Substitutions in a minibinder against a phage tail assembly protein

The target, a phage tail assembly protein from unclassified Opitutaceae, or possibly one domain of it: MTTIKLKHPFKKADGTECSEVTIRRPLVRDLRIMHNSGGTDFDKEARLAGNLAELSPEDIDRMDGADFLEVSKAAAGFISPRATT

The starting minibinder, 86 residues long: SNVTKKEIEELGEKAIEAVKEKEEEPFDTFVATAFNLALELAKKDPKGKEVALKIFRLYLYYDPDKVEEAIETIKEIVELLKKLLN

The two are predicted to dock like this:
């Protein structure tokens, strides 16, 4: 698990303040959820990062983009430390 | 958005130089600014999400040894954002 301190804390959909995110290792279920989710390719990749960080799509929409990028990069490190060549 | 065509061009040029010099800060600044801009533009134009995806993948899969790929991607992102800012 990896914990990331947010530069821009935000209020989650449930009303609680979020100032840090803990990212877990992926399960096969997480990949299946991403594959079966709707929307654009961006929406699907964002959904995977959100699931590993336990953030709903609504929570993600409330995040600063720079924080979301950092969370997503850490999540990608668990899935594919060197994903592209 | 407060980001202009000229500002995104300038940030892209600094990011290209940073990639060549193996410096992180100007590259990270470009990525953060461009990504937030793309997300804002996506509210009006669905192509904004396509640009956001390019920036997302550039950052997540950045390889400092693949300089030419990064430079070409940065140039493409800048041109796409300029078109969306019209």
């Amino acid at each position: 698990m990896t914990t990331i301190k947010l530069k821009h804390p935000f209020k989650k959909a449930d009303g609680t303040e979020c100032s840090e995110v803990t990212i877990r290792r992926p399960l096969v279920r997480d990949l299946r959820i991403m594959h079966n989710s709707g929307g654009t390719d961006f929406d699907k990749e964002a959904r995977l990062a959100g699931n590993l960080a336990e953030l709903s799509p609504e929570d993600i929409d409330r995040m600063d983009g720079a924080d979301f990028l950092e969370v997503s990069k850490a999540a990608a490190g668990f899935i594919s430390p060197r994903a592209t060549t | 958005s407060n980001v202009t065509k000229k500002e995104i061009e300038e940030l892209g040029e600094k990011a290209i130089e940073a990639v060549k010099e193996k410096e992180e800060e100007p590259f990270d600044t470009f990525v953060a600014t461009a990504f937030n801009l793309a997300l804002e533009l996506a509210k009006k134009d669905p192509k904004g999400k396509e640009v956001a995806l390019k920036i997302f993948r550039l950052y997540l899969y950045y390889d400092p040894d693949k300089v030419e790929e990064a430079i070409e991607t940065i140039k493409e992102i800048v041109e796409l954002l300029k078109k969306l800012l019209n």

The site is mostly helical. The target offers hydrophobic Phe42, Phe68 and Leu69 among charged residues such as Asp43, Glu45, Glu70 and Lys73, and the binder meets them with its second and third helices. All structures and binding effects here are computed, not measured. Each step alters the template, meaning the best design so far.

1. Leucine 53 to proline comes with leucine 60 to phenylalanine. Leu53 rests on the target's Asp41 and Phe42, and Leu60 on its Ser72, Lys73 and Ala76. Is this a downgrade from the template? Yes, a large predicted downgrade, with no reliable placement of the binder. Proline probably distorts the third helix, though the two effects cannot be separated.

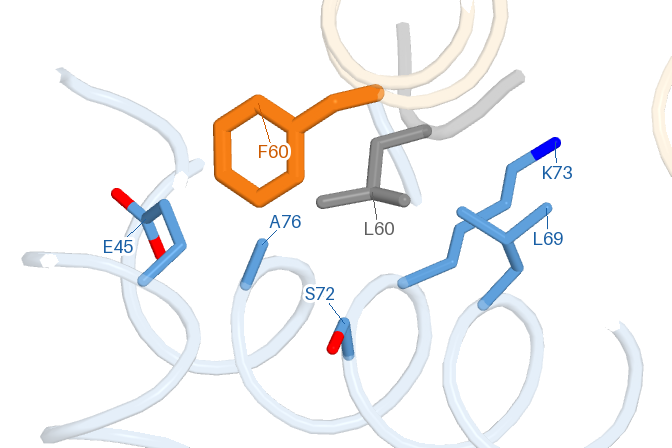
Leucine 60 to phenylalanine near target Ser72, Lys73 and Ala76, with the old side chain gray, the new one orange and target residues blue. Throughout, dashed lines are the polar contacts of just the one model drawn; only those that persist from model to model count as bonds in the text.

2. Tyr59 lies against the target's Leu69 and Lys73, with a backbone hydrogen bond to the latter. Does tyrosine 59 to phenylalanine tend to improve or spoil binding? It is predicted to spoil it, and the docking becomes uncertain. Only a hydroxyl is removed, and the known contacts do not explain the loss.

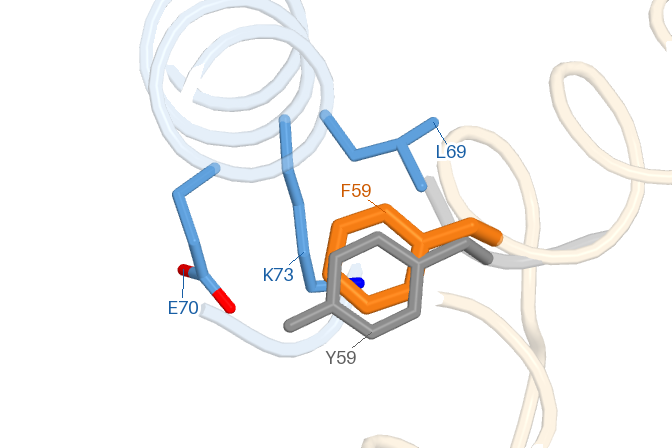
Tyrosine 59 to phenylalanine, with target Leu69, Glu70 and Lys73.

3. Leu39 touches the target's Phe42, and Tyr59 its Leu69 and Lys73. In which direction does leucine 39 to lysine, with tyrosine 59 to arginine, push binding? Far downward, in a prediction that yields no dependable arrangement. Both substitutions bring charge to hydrophobic contacts, so either could be responsible.

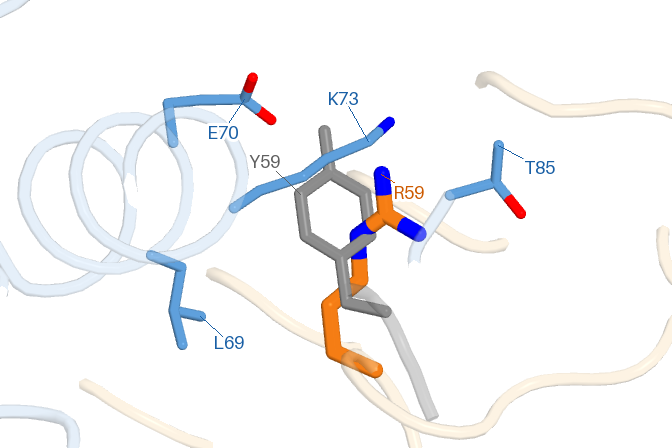
Tyrosine 59 to arginine, with target Leu69, Glu70 and Lys73.

4. Leu53 sits against the target's Asp41 and Phe42. How does leucine 53 to glutamate change binding? It boosts predicted binding, and the variant becomes the template. Glu53 keeps the Phe42 contact and hydrogen-bonds to target Thr40, which plausibly outweighs having target Asp43 nearby. The binder's Arg57 also swaps its salt bridge from Glu45 to Asp41, and a few packing contacts shift.

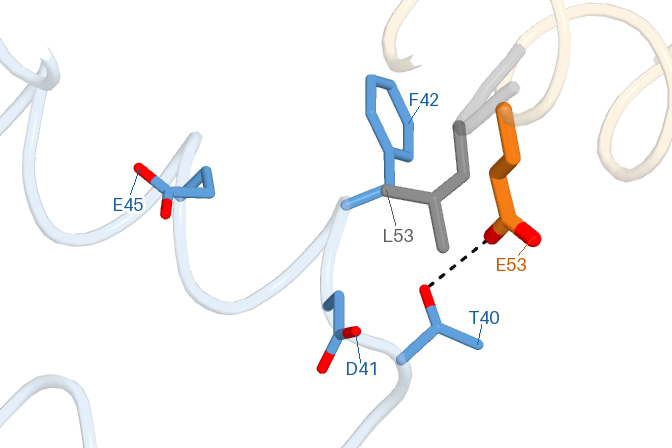
Leucine 53 to glutamate, with target Thr40, Asp41 and Phe42.

5. Phe35 nestles among the target's Phe42, Gly65, Phe68 and Leu69, while Glu53 bonds to its Thr40. Would phenylalanine 35 to threonine, with glutamate 53 to lysine, disrupt binding? Yes, predicted binding is severely disrupted, and no trustworthy complex emerges. Threonine may leave a hydrophobic gap, and lysine cannot accept a hydrogen bond as glutamate can.

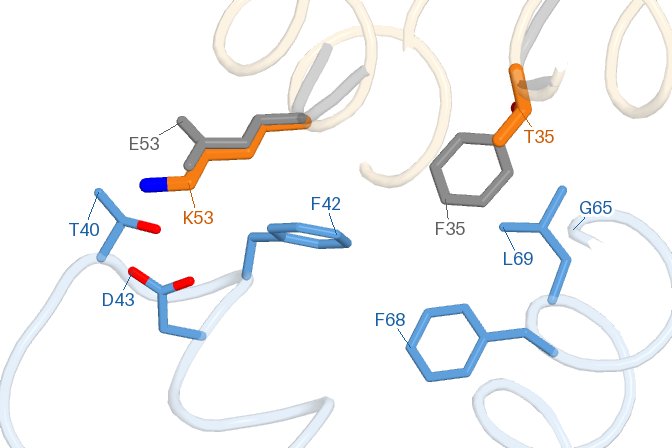
Phenylalanine 35 to threonine and glutamate 53 to lysine, laid onto the earlier design's pose near target Thr40, Phe42 and Phe68.

6. Phe35 contacts the target's Phe42, Gly65, Phe68 and Leu69. What is the expected affinity change for phenylalanine 35 to histidine? A large decrease, with the binder's position left unresolved. A smaller, polar ring seems a poor match for such oily surroundings.

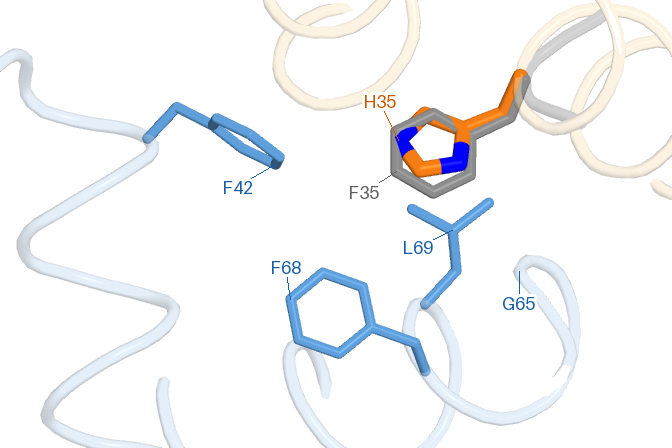
Phenylalanine 35 to histidine, laid onto the earlier design's pose beside target Phe42, Phe68 and Leu69.

7. Asn36 hydrogen-bonds to the backbone of the target's Gly65. Should asparagine 36 to tyrosine be considered a downgrade? Yes, a steep one in the prediction, which finds no convincing fit. Glycine lets a partner approach closely, and a bulky ring probably cannot copy the short amide's bond.

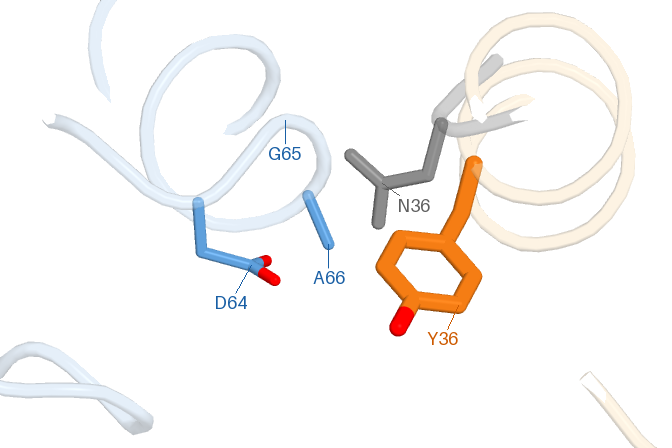
Asparagine 36 to tyrosine, with target Asp64, Gly65 and Ala66.

8. Phe35 and Phe56 both touch the target's Phe42, Phe68 and Leu69. Does phenylalanine 35 to leucine, with phenylalanine 56 to tyrosine, improve or spoil binding? It is predicted to spoil it badly, leaving the geometry in doubt. Leucine may underfill the patch or the added hydroxyl may crowd it, but neither is isolated.

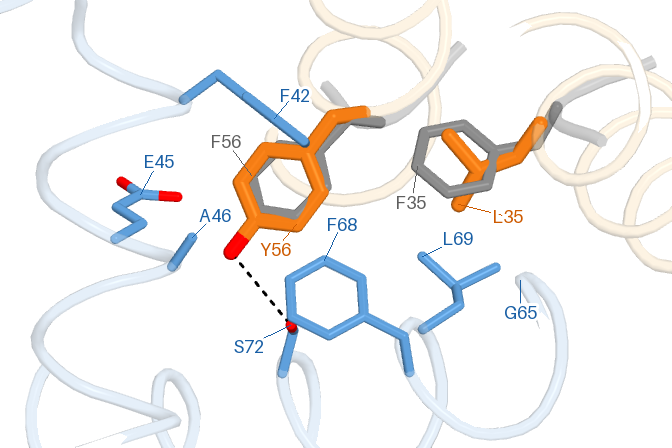
Phenylalanine 35 to leucine and phenylalanine 56 to tyrosine, with target Phe42, Phe68 and Leu69.

9. Lys49 forms a salt bridge with the target's Asp43, and Glu53 bonds to its Thr40. Which way does lysine 49 to arginine, with glutamate 53 to glutamine, push predicted binding? Downward. Arg49 keeps the bridge and adds contact with Phe42, while Gln53 touches Thr40 and Phe42 without a hydrogen bond. The missing bond is a likely cause, though arginine may contribute.

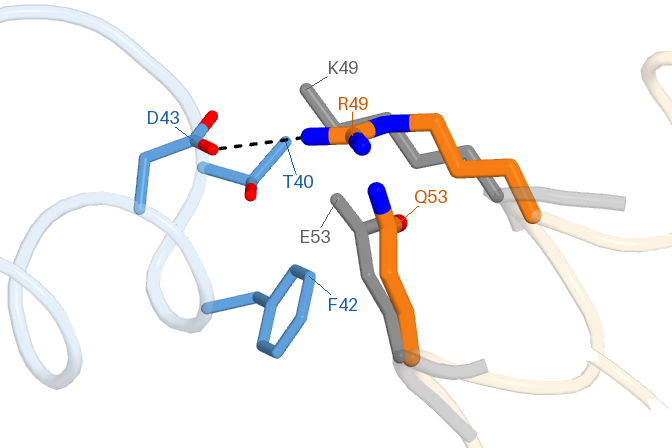
Lysine 49 to arginine and glutamate 53 to glutamine, with target Thr40, Phe42 and Asp43.

10. Ala32 only grazes the target's Ala66. What does alanine 32 to lysine do to binding? It strengthens it in the model, and this variant is the new template. Lys32 lies along target Ala66 and Glu70 and forms a salt bridge with Glu70, to which the binder's Tyr59 now hydrogen-bonds. These gains apparently outweigh like-charge pairings of Lys32 with target Lys7 and binder Asp28 with Glu70.

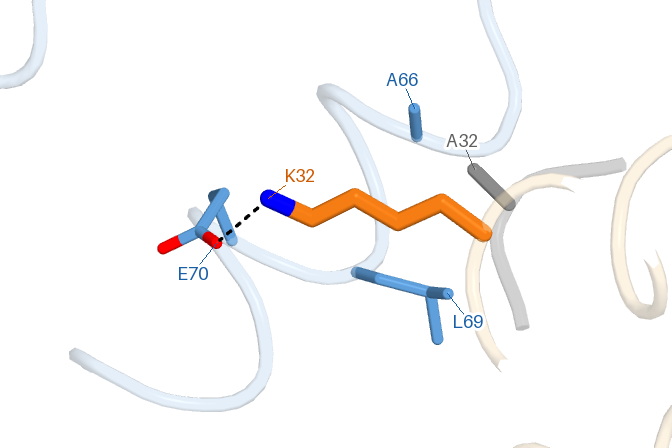
Alanine 32 to lysine, with target Ala66, Leu69 and Glu70.

11. Phe56 presses on the target's Phe42, Glu45, Phe68 and Ser72. Would phenylalanine 56 to asparagine disrupt binding? Yes, the computed loss is large. Asn56 touches Phe42 and Leu69 and hydrogen-bonds to Glu45, but the Phe68 and Ser72 contacts go, as does binder Arg57's bridge to Asp41. Asparagine is probably too small to stand in for a ring.

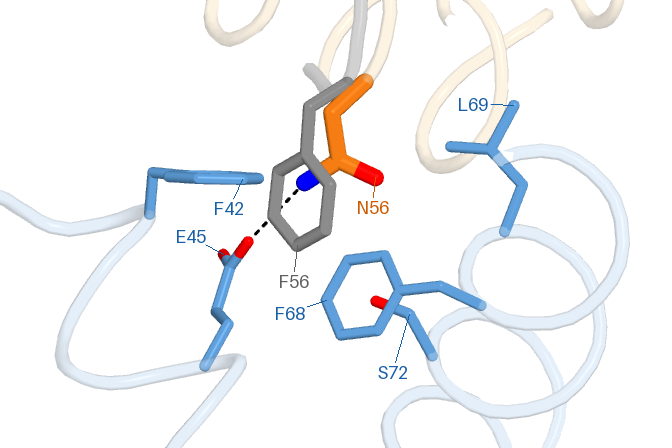
Phenylalanine 56 to asparagine, with target Phe42, Glu45, Phe68 and Ser72.

12. The binder's Glu72, on its fourth helix, has no lasting contact with the target. What affinity change is expected for glutamate 72 to alanine? None to speak of, so the template stands. Alanine makes no steady contact either, presumably because the position lies outside the interface.

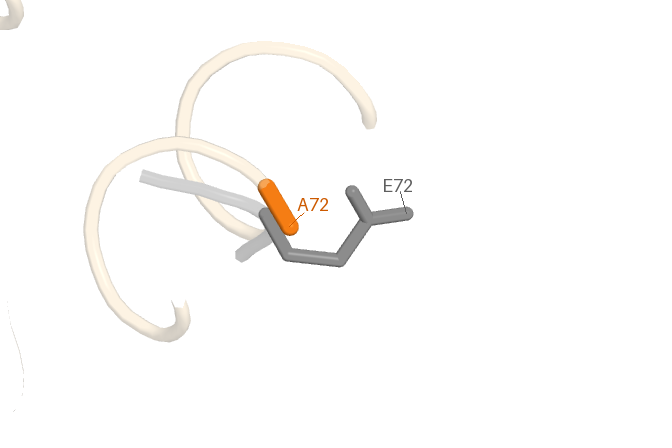
Glutamate 72 to alanine, with no target residue close enough to draw.

13. Val31 just brushes the target's Leu69. Is valine 31 to alanine a downgrade? No, it is essentially a lateral move in the prediction, and valine stays. Alanine brushes Leu69 too, suggesting that this contact contributes little.

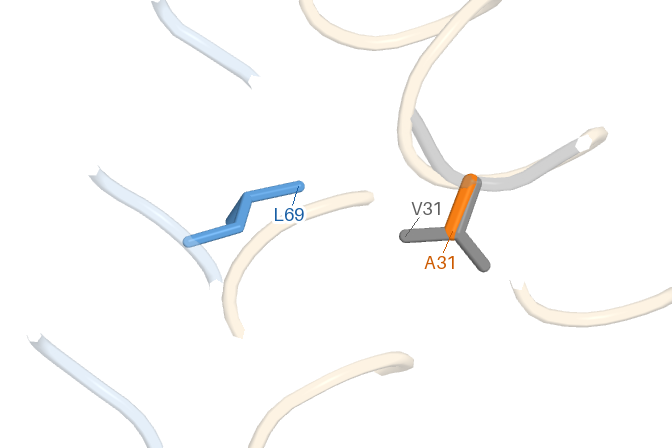
Valine 31 to alanine, beside target Leu69.

14. Lys32 touches the target's Ala66 and pairs with its Glu70. Does lysine 32 to asparagine tend to improve or spoil binding? It spoils predicted binding severely. Asn32 reaches only Ala66, and binder Tyr59 also loses its bond to Glu70. Length and positive charge both appear useful here.

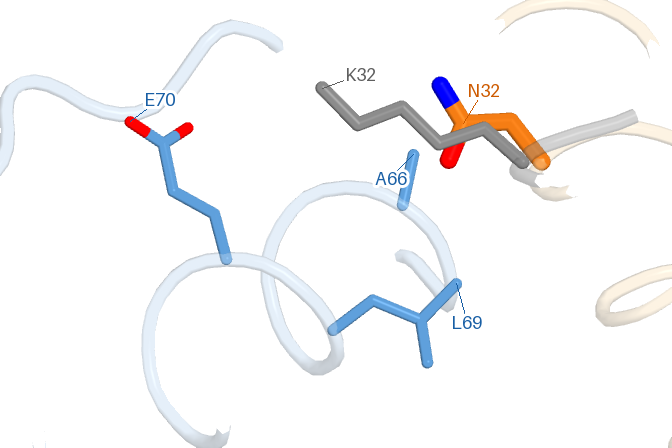
Lysine 32 to asparagine, with target Ala66, Leu69 and Glu70.

15. Glu53 contacts the target's Thr40 and Phe42, hydrogen-bonding to the former. In which direction does glutamate 53 to methionine push binding? Downward, by the computation. Met53 touches both residues but makes no hydrogen bond. Leucine and glutamine also lack that bond, which supports it as glutamate's advantage.

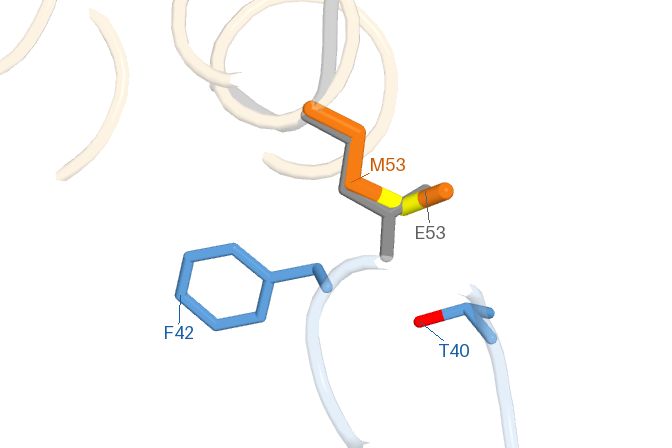
Glutamate 53 to methionine, with target Thr40 and Phe42.

16. Phe56 meets the target's Phe42, Glu45, Phe68 and Ser72, while Tyr59 lies on its Leu69 and bonds to Glu70 and Lys73. How does phenylalanine 56 to histidine, with tyrosine 59 to phenylalanine, change binding? It boosts modelled binding, and both substitutions enter the template. His56 touches Phe42, Glu45 and Leu69 and hydrogen-bonds to Ser72, while Phe59 rests on Leu69, Glu70 and Lys73 without hydrogen bonds. Binder Asp63 gains a salt bridge to target Arg82, and Arg57 loses its bridge to Asp41. A ring that can also bond may suit position 56, but the credit belongs to the pair: histidine is untested alone, and Phe59 alone is unfavorable on the starting template.

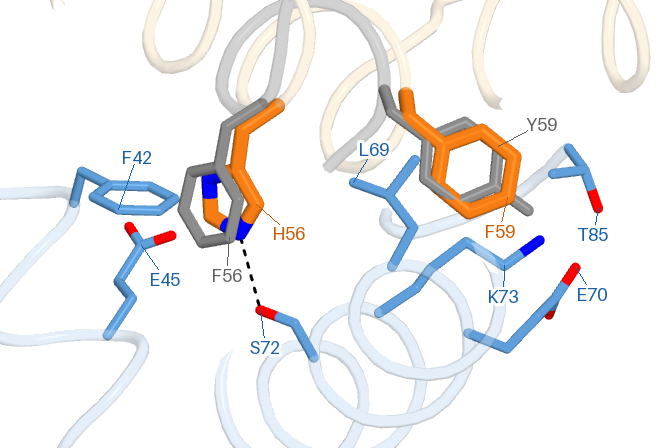
Phenylalanine 56 to histidine and tyrosine 59 to phenylalanine, with target Phe42, Leu69, Ser72 and Lys73.

17. Lys49 pairs with the target's Asp43, and Phe59 covers its Leu69, Glu70 and Lys73. Would lysine 49 to threonine, with phenylalanine 59 to leucine, disrupt binding? Yes, predicted binding weakens. Thr49 makes no steady contact, and Leu59 no longer reaches Glu70. The binder's Asp63 loses Arg82, although its Glu24 gains a bridge to Lys73. Either shortened side chain could account for the decline.

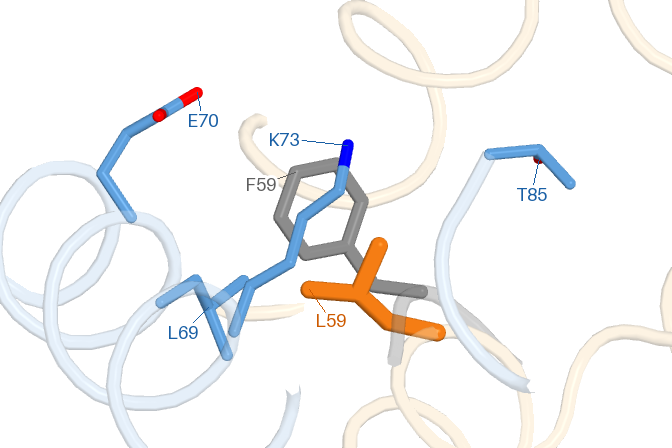
Phenylalanine 59 to leucine, with target Leu69, Glu70 and Lys73.

The best design is the template from step 16, carrying Lys32, Glu53, His56 and Phe59. It is predicted to bind far better than the start, with a confidently modelled interface.

Its sequence: SNVTKKEIEELGEKAIEAVKEKEEEPFDTFVKTAFNLALELAKKDPKGKEVAEKIHRLFLYYDPDKVEEAIETIKEIVELLKKLLN

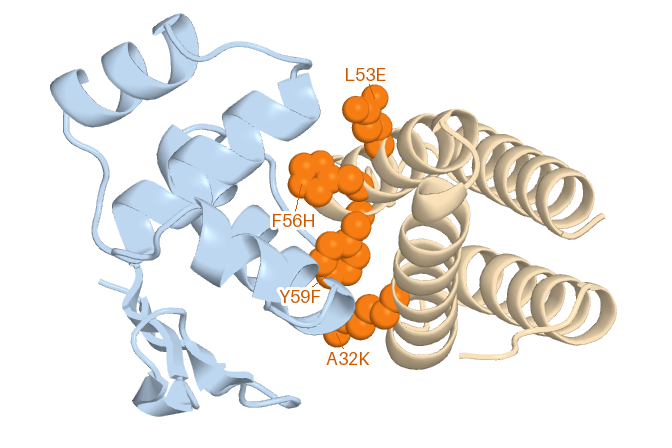
The final complex, with the target pale blue, the binder pale orange and side chains that differ from the start as orange spheres.

The predictions favor a binder that covers the target's Phe42, Phe68 and Leu69 with rings: phenylalanine at 35, supported by histidine at 56 together with phenylalanine at 59. Around that center they favor polar side chains that reach specific target partners, namely Lys32 for Glu70, a compact Asn36 for the Gly65 backbone and Glu53 for Thr40. Lys49 on Asp43 and Leu60 on Ser72, Lys73 and Ala76 are retained, though neither is tested alone. Binder positions 31 and 72 tolerate alanine.

The predictions argue against a polar side chain at 35, bulk at 36, asparagine at 32 or 56, and giving up the hydrogen bond at 53. Proline at 53 and positive charges at 39 or 59 are also suspect, though each appears only in a double substitution.